# Side-chain changes in a minibinder against the spore protein Tlp

The site on Tlp, a small, acid-soluble spore protein from Bacillota, posed a problem of mixed chemistry. Its helices interspersed nonpolar side chains with acidic, basic and neutral polar ones, so a binder had to cover hydrophobic surface while accommodating the charges beside it. All structures and effects on binding described here came from computation, not experiment.

Target sequence: MTDLNRENLTDNKPDDRSDNVDKLQEMVTNTIENIEEAHDALATASDEEKEQIEQKNERRNAALKGLRKEIKDEYAYQQRKE

Starting binder, 92 residues: SSEAEKIYREFEKEMNQLQEEAKKNGMSPRELKKKIFEISDKYIKLLEKELGPEAGKQIRRIVNLLFSDEESLEEFIGPFLFLLRHIIKKFQ

Predicted complex (target, then binder):
Amino acid sequence: MTDLNRENLTDNKPDDRSDNVDKLQEMVTNTIENIEEAHDALATASDEEKEQIEQKNERRNAALKGLRKEIKDEYAYQQRKE
Amino acid sequence: SSEAEKIYREFEKEMNQLQEEAKKNGMSPRELKKKIFEISDKYIKLLEKELGPEAGKQIRRIVNLLFSDEESLEEFIGPFLFLLRHIIKKFQ
Repeated sequence: MTDLNRENLTDNKPDDRSDNVDKLQEMVTNTIENIEEAHDALATASDEEKEQIEQKNERRNAALKGLRKEIKDEYAYQQRKE
Repeated sequence: SSEAEKIYREFEKEMNQLQEEAKKNGMSPRELKKKIFEISDKYIKLLEKELGPEAGKQIRRIVNLLFSDEESLEEFIGPFLFLLRHIIKKFQ
């Protein structure tokens, strides 16, 4: 049996928990990048725009706290599987 | 690279030693956080030199995410080392 039969199964491959770690790292990176971009935008923002940017970043910071917890939970899961 | 793996093992060793020291001595969260960042700064510089500036940037982001909040610092040393290993593999 050759690897070619399994290599034809793209996007529909059963979940691999290693994808969860990669997804968590990507979510962290994207959220931090959005915060950094929003912070740069403050330099030219009106007072109203500054308030909106700061509110969005408060939500992004709350999301990061959730990601911190998800990382701990994923590590605990990985330790039980290994 | 084998050099990156050697750096990882030394980083891991120092973090595990710190975790044990914190348990034995009743180290305050503020002192534990300070030591985590000191150890991390040393090894991030080494890993950045070996793997490039983007790797260093990503590792520093993870350190800040997991250890800026003084809540439950000891519980995040294992998760940190786990994520660090994945980042290193990504950049080798």

The binder met the site through helix 3, helix 4 and the loop between them. Each design was made from, and compared with, the best one so far, called the parent. All changes were in the binder, and Tlp residues are marked "target".

## 1. F76->R

F76, in helix 4, lay against target R68 and K72. With arginine there, predicted affinity fell sharply. The ring's packing vanished and a positive charge sat near target R68, probably an unfavorable exchange despite a new salt bridge from binder D69 to that residue.

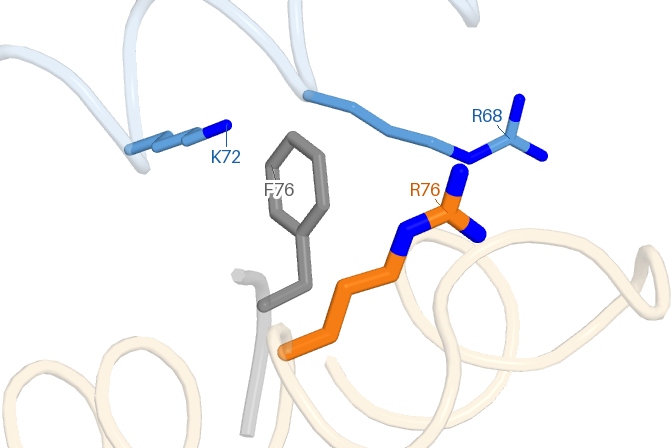
F76->R beside target R68 and K72, with the old side chain in gray, the new one in orange and target residues in blue. Each close-up shows one of several predicted models, with close polar atoms joined by dashes; the text counts only contacts that most of the models share.

## 2. F76->Y

Tyrosine replaced the same phenylalanine beside target R68 and K72. This design was a better predicted binder and became the parent. Y76 preserved the packing and hydrogen-bonded to the backbone of target R68, suggesting that its hydroxyl added a polar anchor without sacrificing the ring.

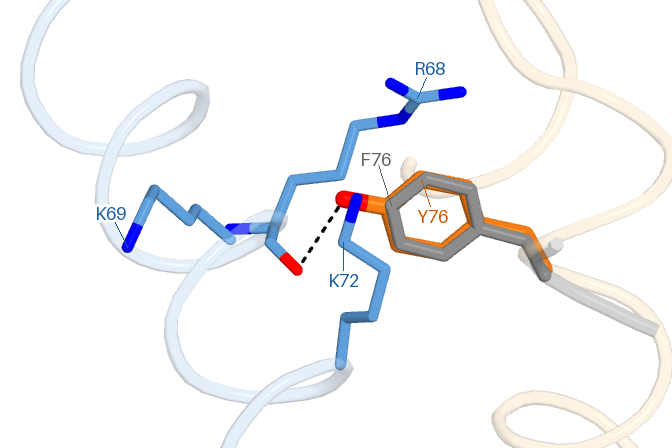
F76->Y with target R68, K69 and K72.

## 3. Y76->M

Y76 combined packing against target R68 and K72 with that hydrogen bond. The calculation disfavored methionine. M76 still touched both residues, but the missing bond probably mattered, and binder L66 also lost contact with target I71.

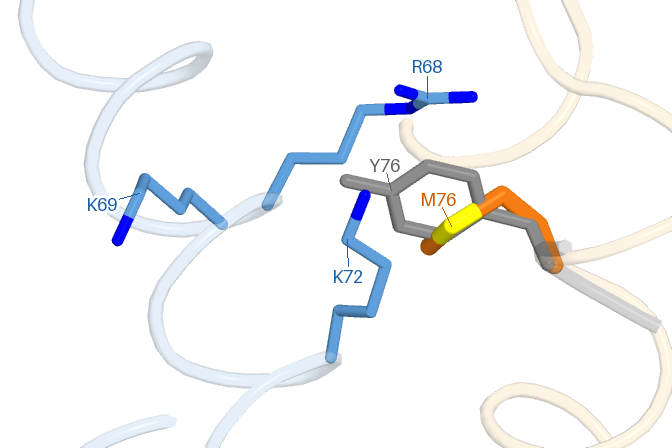
Y76->M with target R68, K69 and K72.

## 4. Y76->H

Histidine offered a smaller, more polar ring in place of the tyrosine spanning target R68 and K72. The design was predicted to bind much worse. H76 touched only target R68 and made no hydrogen bond to its backbone, so it apparently lacked the reach for either of tyrosine's other roles.

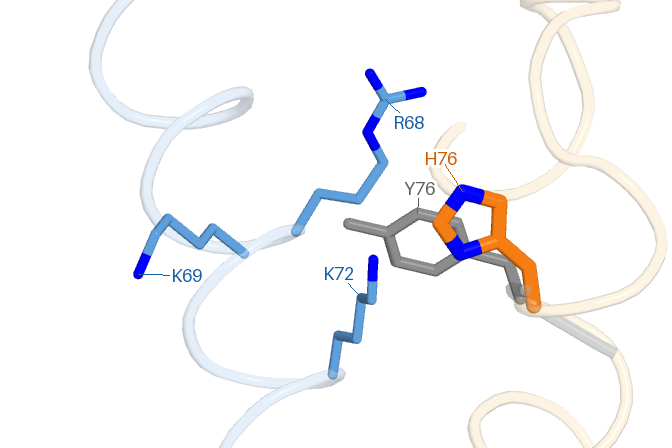
Y76->H with target R68, K69 and K72.

## 5. I62->R + Y76->R

I62, in helix 3, only grazed target V28, while Y76 engaged target R68 and K72. Predicted affinity rose, and both changes were carried forward. R62 rested against target V28 and hydrogen-bonded to target T29 and to both the side chain and backbone of target Q25. R76 again placed like charge near target R68, which formed a salt bridge with binder D69.

This sequence differed from design 1 only at position 62, so R62 accounted for the recovery. Arginine probably suited the spot because its long stem could cover valine while its tip donated hydrogen bonds.

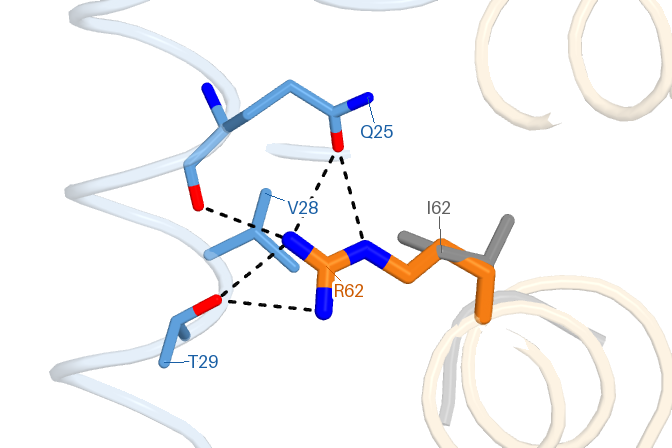
I62->R with target Q25, V28 and T29.

## 6. R61->K + R76->K

R61, in helix 3, lay against target I32 and formed salt bridges with target E33 and E36; R76 sat near target R68. The double lysine design was strongly disfavored by the calculation, and no reliable binding arrangement emerged. Lysine may have been less able than arginine's broad tip to bridge the glutamates, but neither change was tested alone.

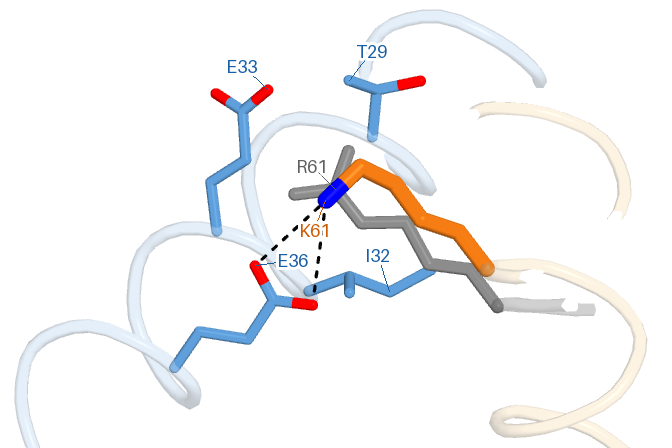
R61->K with target T29, I32, E33 and E36.

## 7. L65->A + L83->D

L65, in helix 3, contacted target V28, L64 and R68. L83, in helix 4, touched target Q25 and I71 and bonded to the former through a backbone hydrogen bond. The result was a far poorer predicted binder. The binder shifted, leaving A65 against target T29 and D83 near the like-charged target D22, while R61 lost target I32 and E36. Removing both leucines plausibly unseated the hydrophobic center, although their separate costs were unknown.

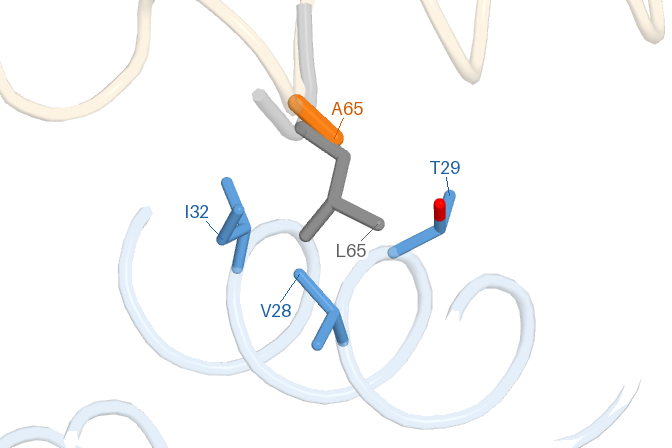
L65->A with target V28, T29 and I32, the old binder superimposed on the new pose.

## 8. F82->W

F82, in helix 4, nestled among target V21, E74, Y75 and Q78. The tryptophan design was expected to be a weaker binder. The larger ring reached no additional residues, and binder H86 lost its hydrogen bonds to target D22 and Q25. The extra bulk may have disturbed the local fit.

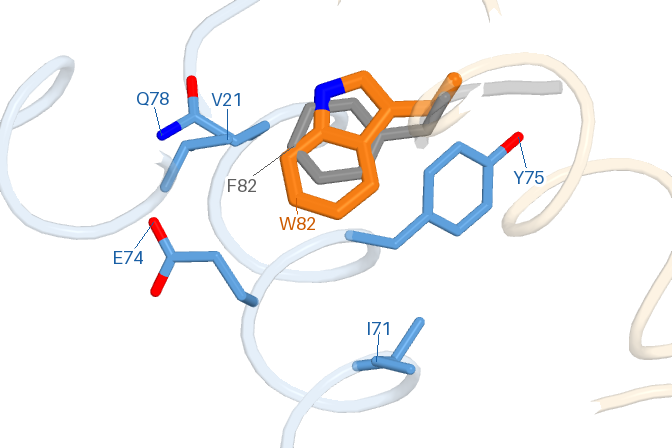
F82->W with target V21, I71, E74, Y75 and Q78.

## 9. H86->E

H86, further along helix 4, touched target V21 and hydrogen-bonded to target D22 and Q25. Glutamate lowered the predicted affinity. E86 still touched the valine but lost the hydrogen bonds and brought negative charge near target D22, making repulsion a likely contributor.

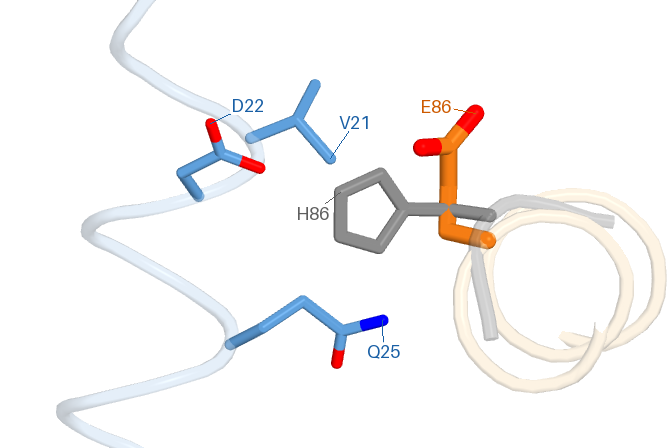
H86->E with target V21, D22 and Q25.

## 10. L65->F

Phenylalanine replaced the leucine lying against target V28, L64 and R68. Predicted affinity was essentially unchanged, and the parent was retained. F65 additionally reached target L67 and I71, but binder D69 lost its salt bridge and binder H86 lost target D22. The gains and losses may have canceled.

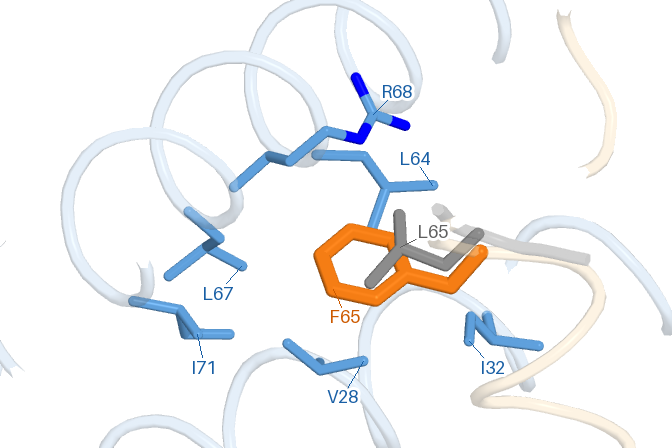
L65->F with target V28, I32, L64, L67, R68 and I71.

## 11. R62->I + L65->F

R62 bonded to target Q25 and T29, and L65 covered target V28, L64 and R68. This pair was predicted to bind far worse. F65 again packed broadly, but I62 merely brushed target V28 and T29, and binder L83 lost target Q25. Because L65->F alone had been neutral, the decline pointed to position 62 and probably its missing hydrogen bonds.

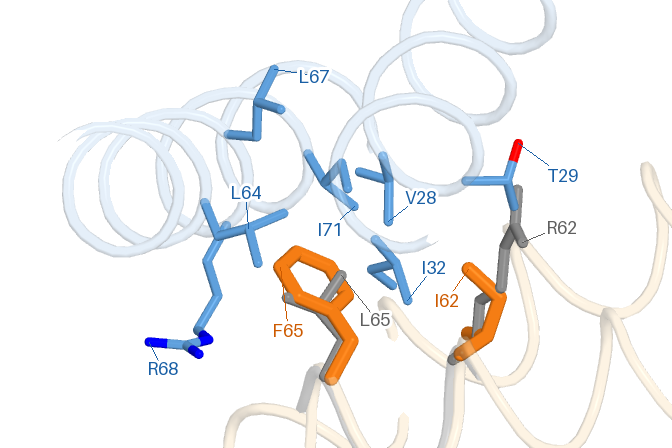
L65->F + R62->I with target V28, T29, I32, L64, L67, R68 and I71.

## 12. L66->F

L66, in helix 3, made only glancing contact with target R68 and I71. Phenylalanine was favored by the calculation, and this design became the parent. F66 settled against both residues, probably filling space that leucine had left open. Binder R76 now packed against target R68 and binder E75 formed a salt bridge with target K72, although H86 lost its hydrogen bonds.

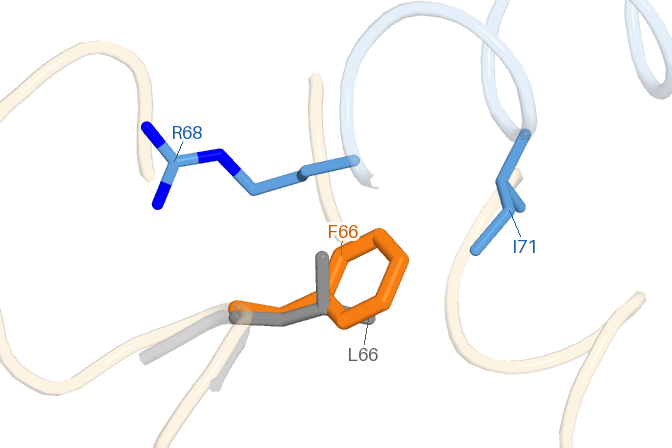
L66->F with target R68 and I71.

## 13. P79->V

P79, in helix 4, rested against target K72 and Y75. The valine design was predicted to bind about equally well and was not carried forward. V79 added contact with target I71, perhaps offset by binder F82 losing target E74 and binder I87 losing target Q25.

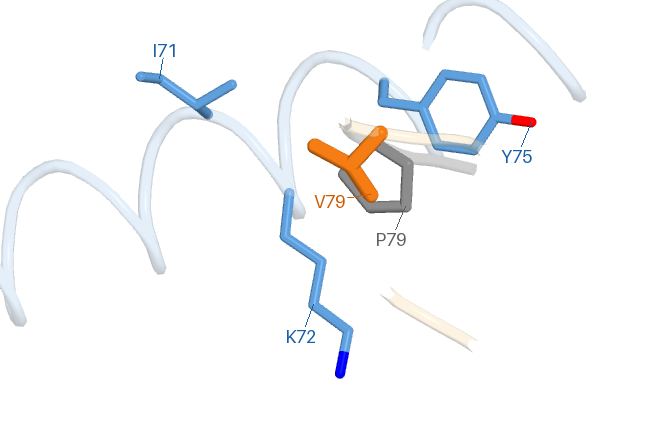
P79->V with target I71, K72 and Y75.

## 14. Q58->M + L65->Y

Q58, in helix 3, hydrogen-bonded to target T29, and L65 touched target V28, L64 and R68. Predicted affinity dropped steeply. M58 found no stable partner, while Y65 kept the packing and hydrogen-bonded to the backbone of target L64 and R68. Either losing the glutamine's bond or placing a hydroxyl in nonpolar surroundings could have been responsible.

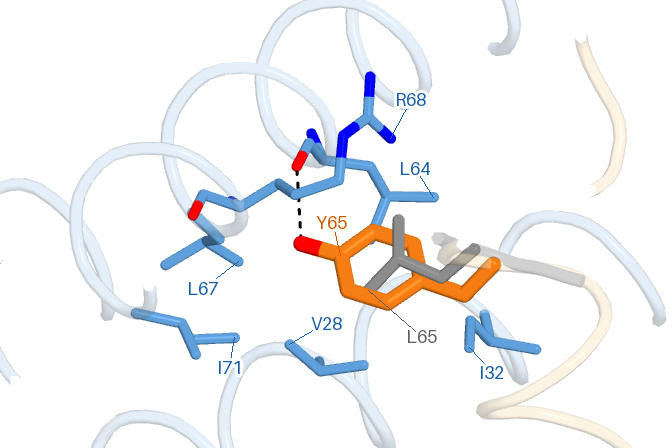
L65->Y with target V28, I32, L64, L67, R68 and I71.

## 15. P79->F

Phenylalanine replaced the compact proline facing target K72 and Y75. The design was expected to be a much weaker binder. F79 touched the same residues, and binder H86 even regained its bond to target D22, so the contacts did not explain the decline. Valine's neutral result was consistent with a size limit.

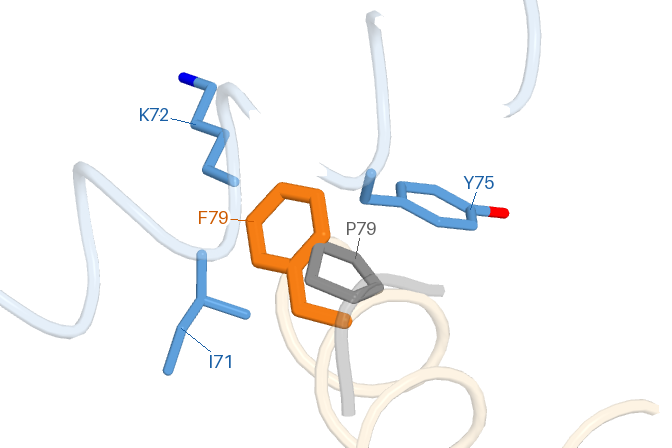
P79->F with target I71, K72 and Y75.

## 16. R62->F

R62 paired packing against target V28 with hydrogen bonds to target Q25 and T29. Phenylalanine gave a much poorer predicted binder. F62 kept only the packing; binder Q58 also lost its bond to target T29, and binder R61 its salt bridge to target E33. As with isoleucine, a nonpolar side chain apparently could not replace arginine's polar tip.

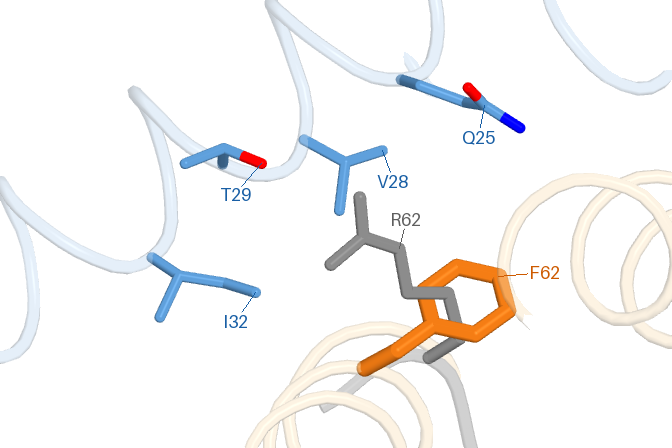
R62->F with target Q25, V28, T29 and I32.

## 17. Q58->F + F66->V

Q58 bonded to target T29, and F66 covered target R68 and I71. The calculation heavily disfavored this combination. F58 scarcely reached target Q25 and T29, while V66 lost the ring's packing and made only a backbone hydrogen bond with target R68. Binder R61 also lost target E33. Either change could have contributed, and their effects were not separated.

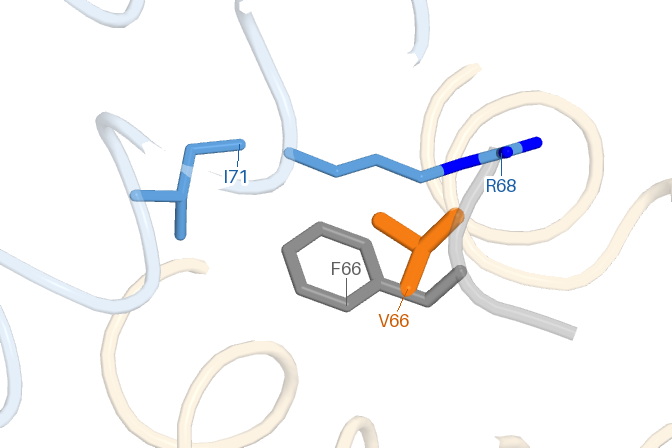
F66->V with target R68 and I71.

## The final binder and the preferences of the site

Design 12 was the best overall, carrying I62->R + L66->F + F76->R relative to the start. It was predicted to bind far better than the starting binder, with a confidently modelled interface.

Final sequence: SSEAEKIYREFEKEMNQLQEEAKKNGMSPRELKKKIFEISDKYIKLLEKELGPEAGKQIRRRVNLFFSDEESLEERIGPFLFLLRHIIKKFQ

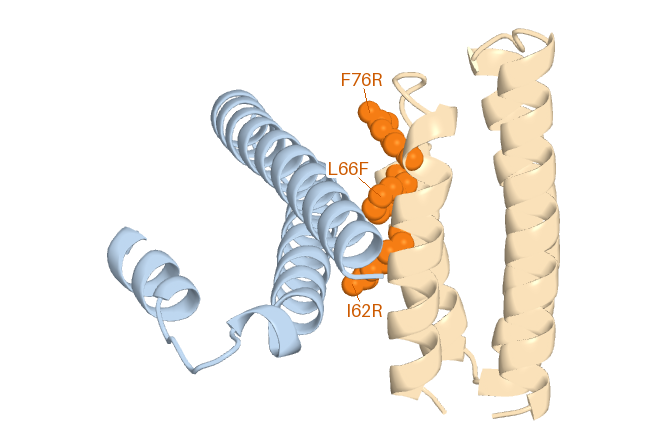
The final complex, with the target in pale blue, the binder in pale orange and side chains differing from the start as orange spheres.

The predictions favored a hydrophobic center with well-matched polar edges. On binder helix 3, position 62 called for arginine, which covered target V28 while bonding to target Q25 and T29. Position 66 favored phenylalanine against target R68 and I71, and position 65 accepted leucine or phenylalanine. Binder Q58, R61 and L83 also appeared worth preserving, for hydrogen bonding, salt bridges and packing respectively, although each was changed only in combination.

On binder helix 4, the predictions favored a compact residue at 79, phenylalanine over tryptophan at 82, and histidine over glutamate at 86. Tyrosine was the best of the single changes at 76 but was never paired with R62, so the final R76 was not evidence of a preference for positive charge there. The main features to avoid were nonpolar residues at 62, acids facing target D22, and added bulk at 79 or 82.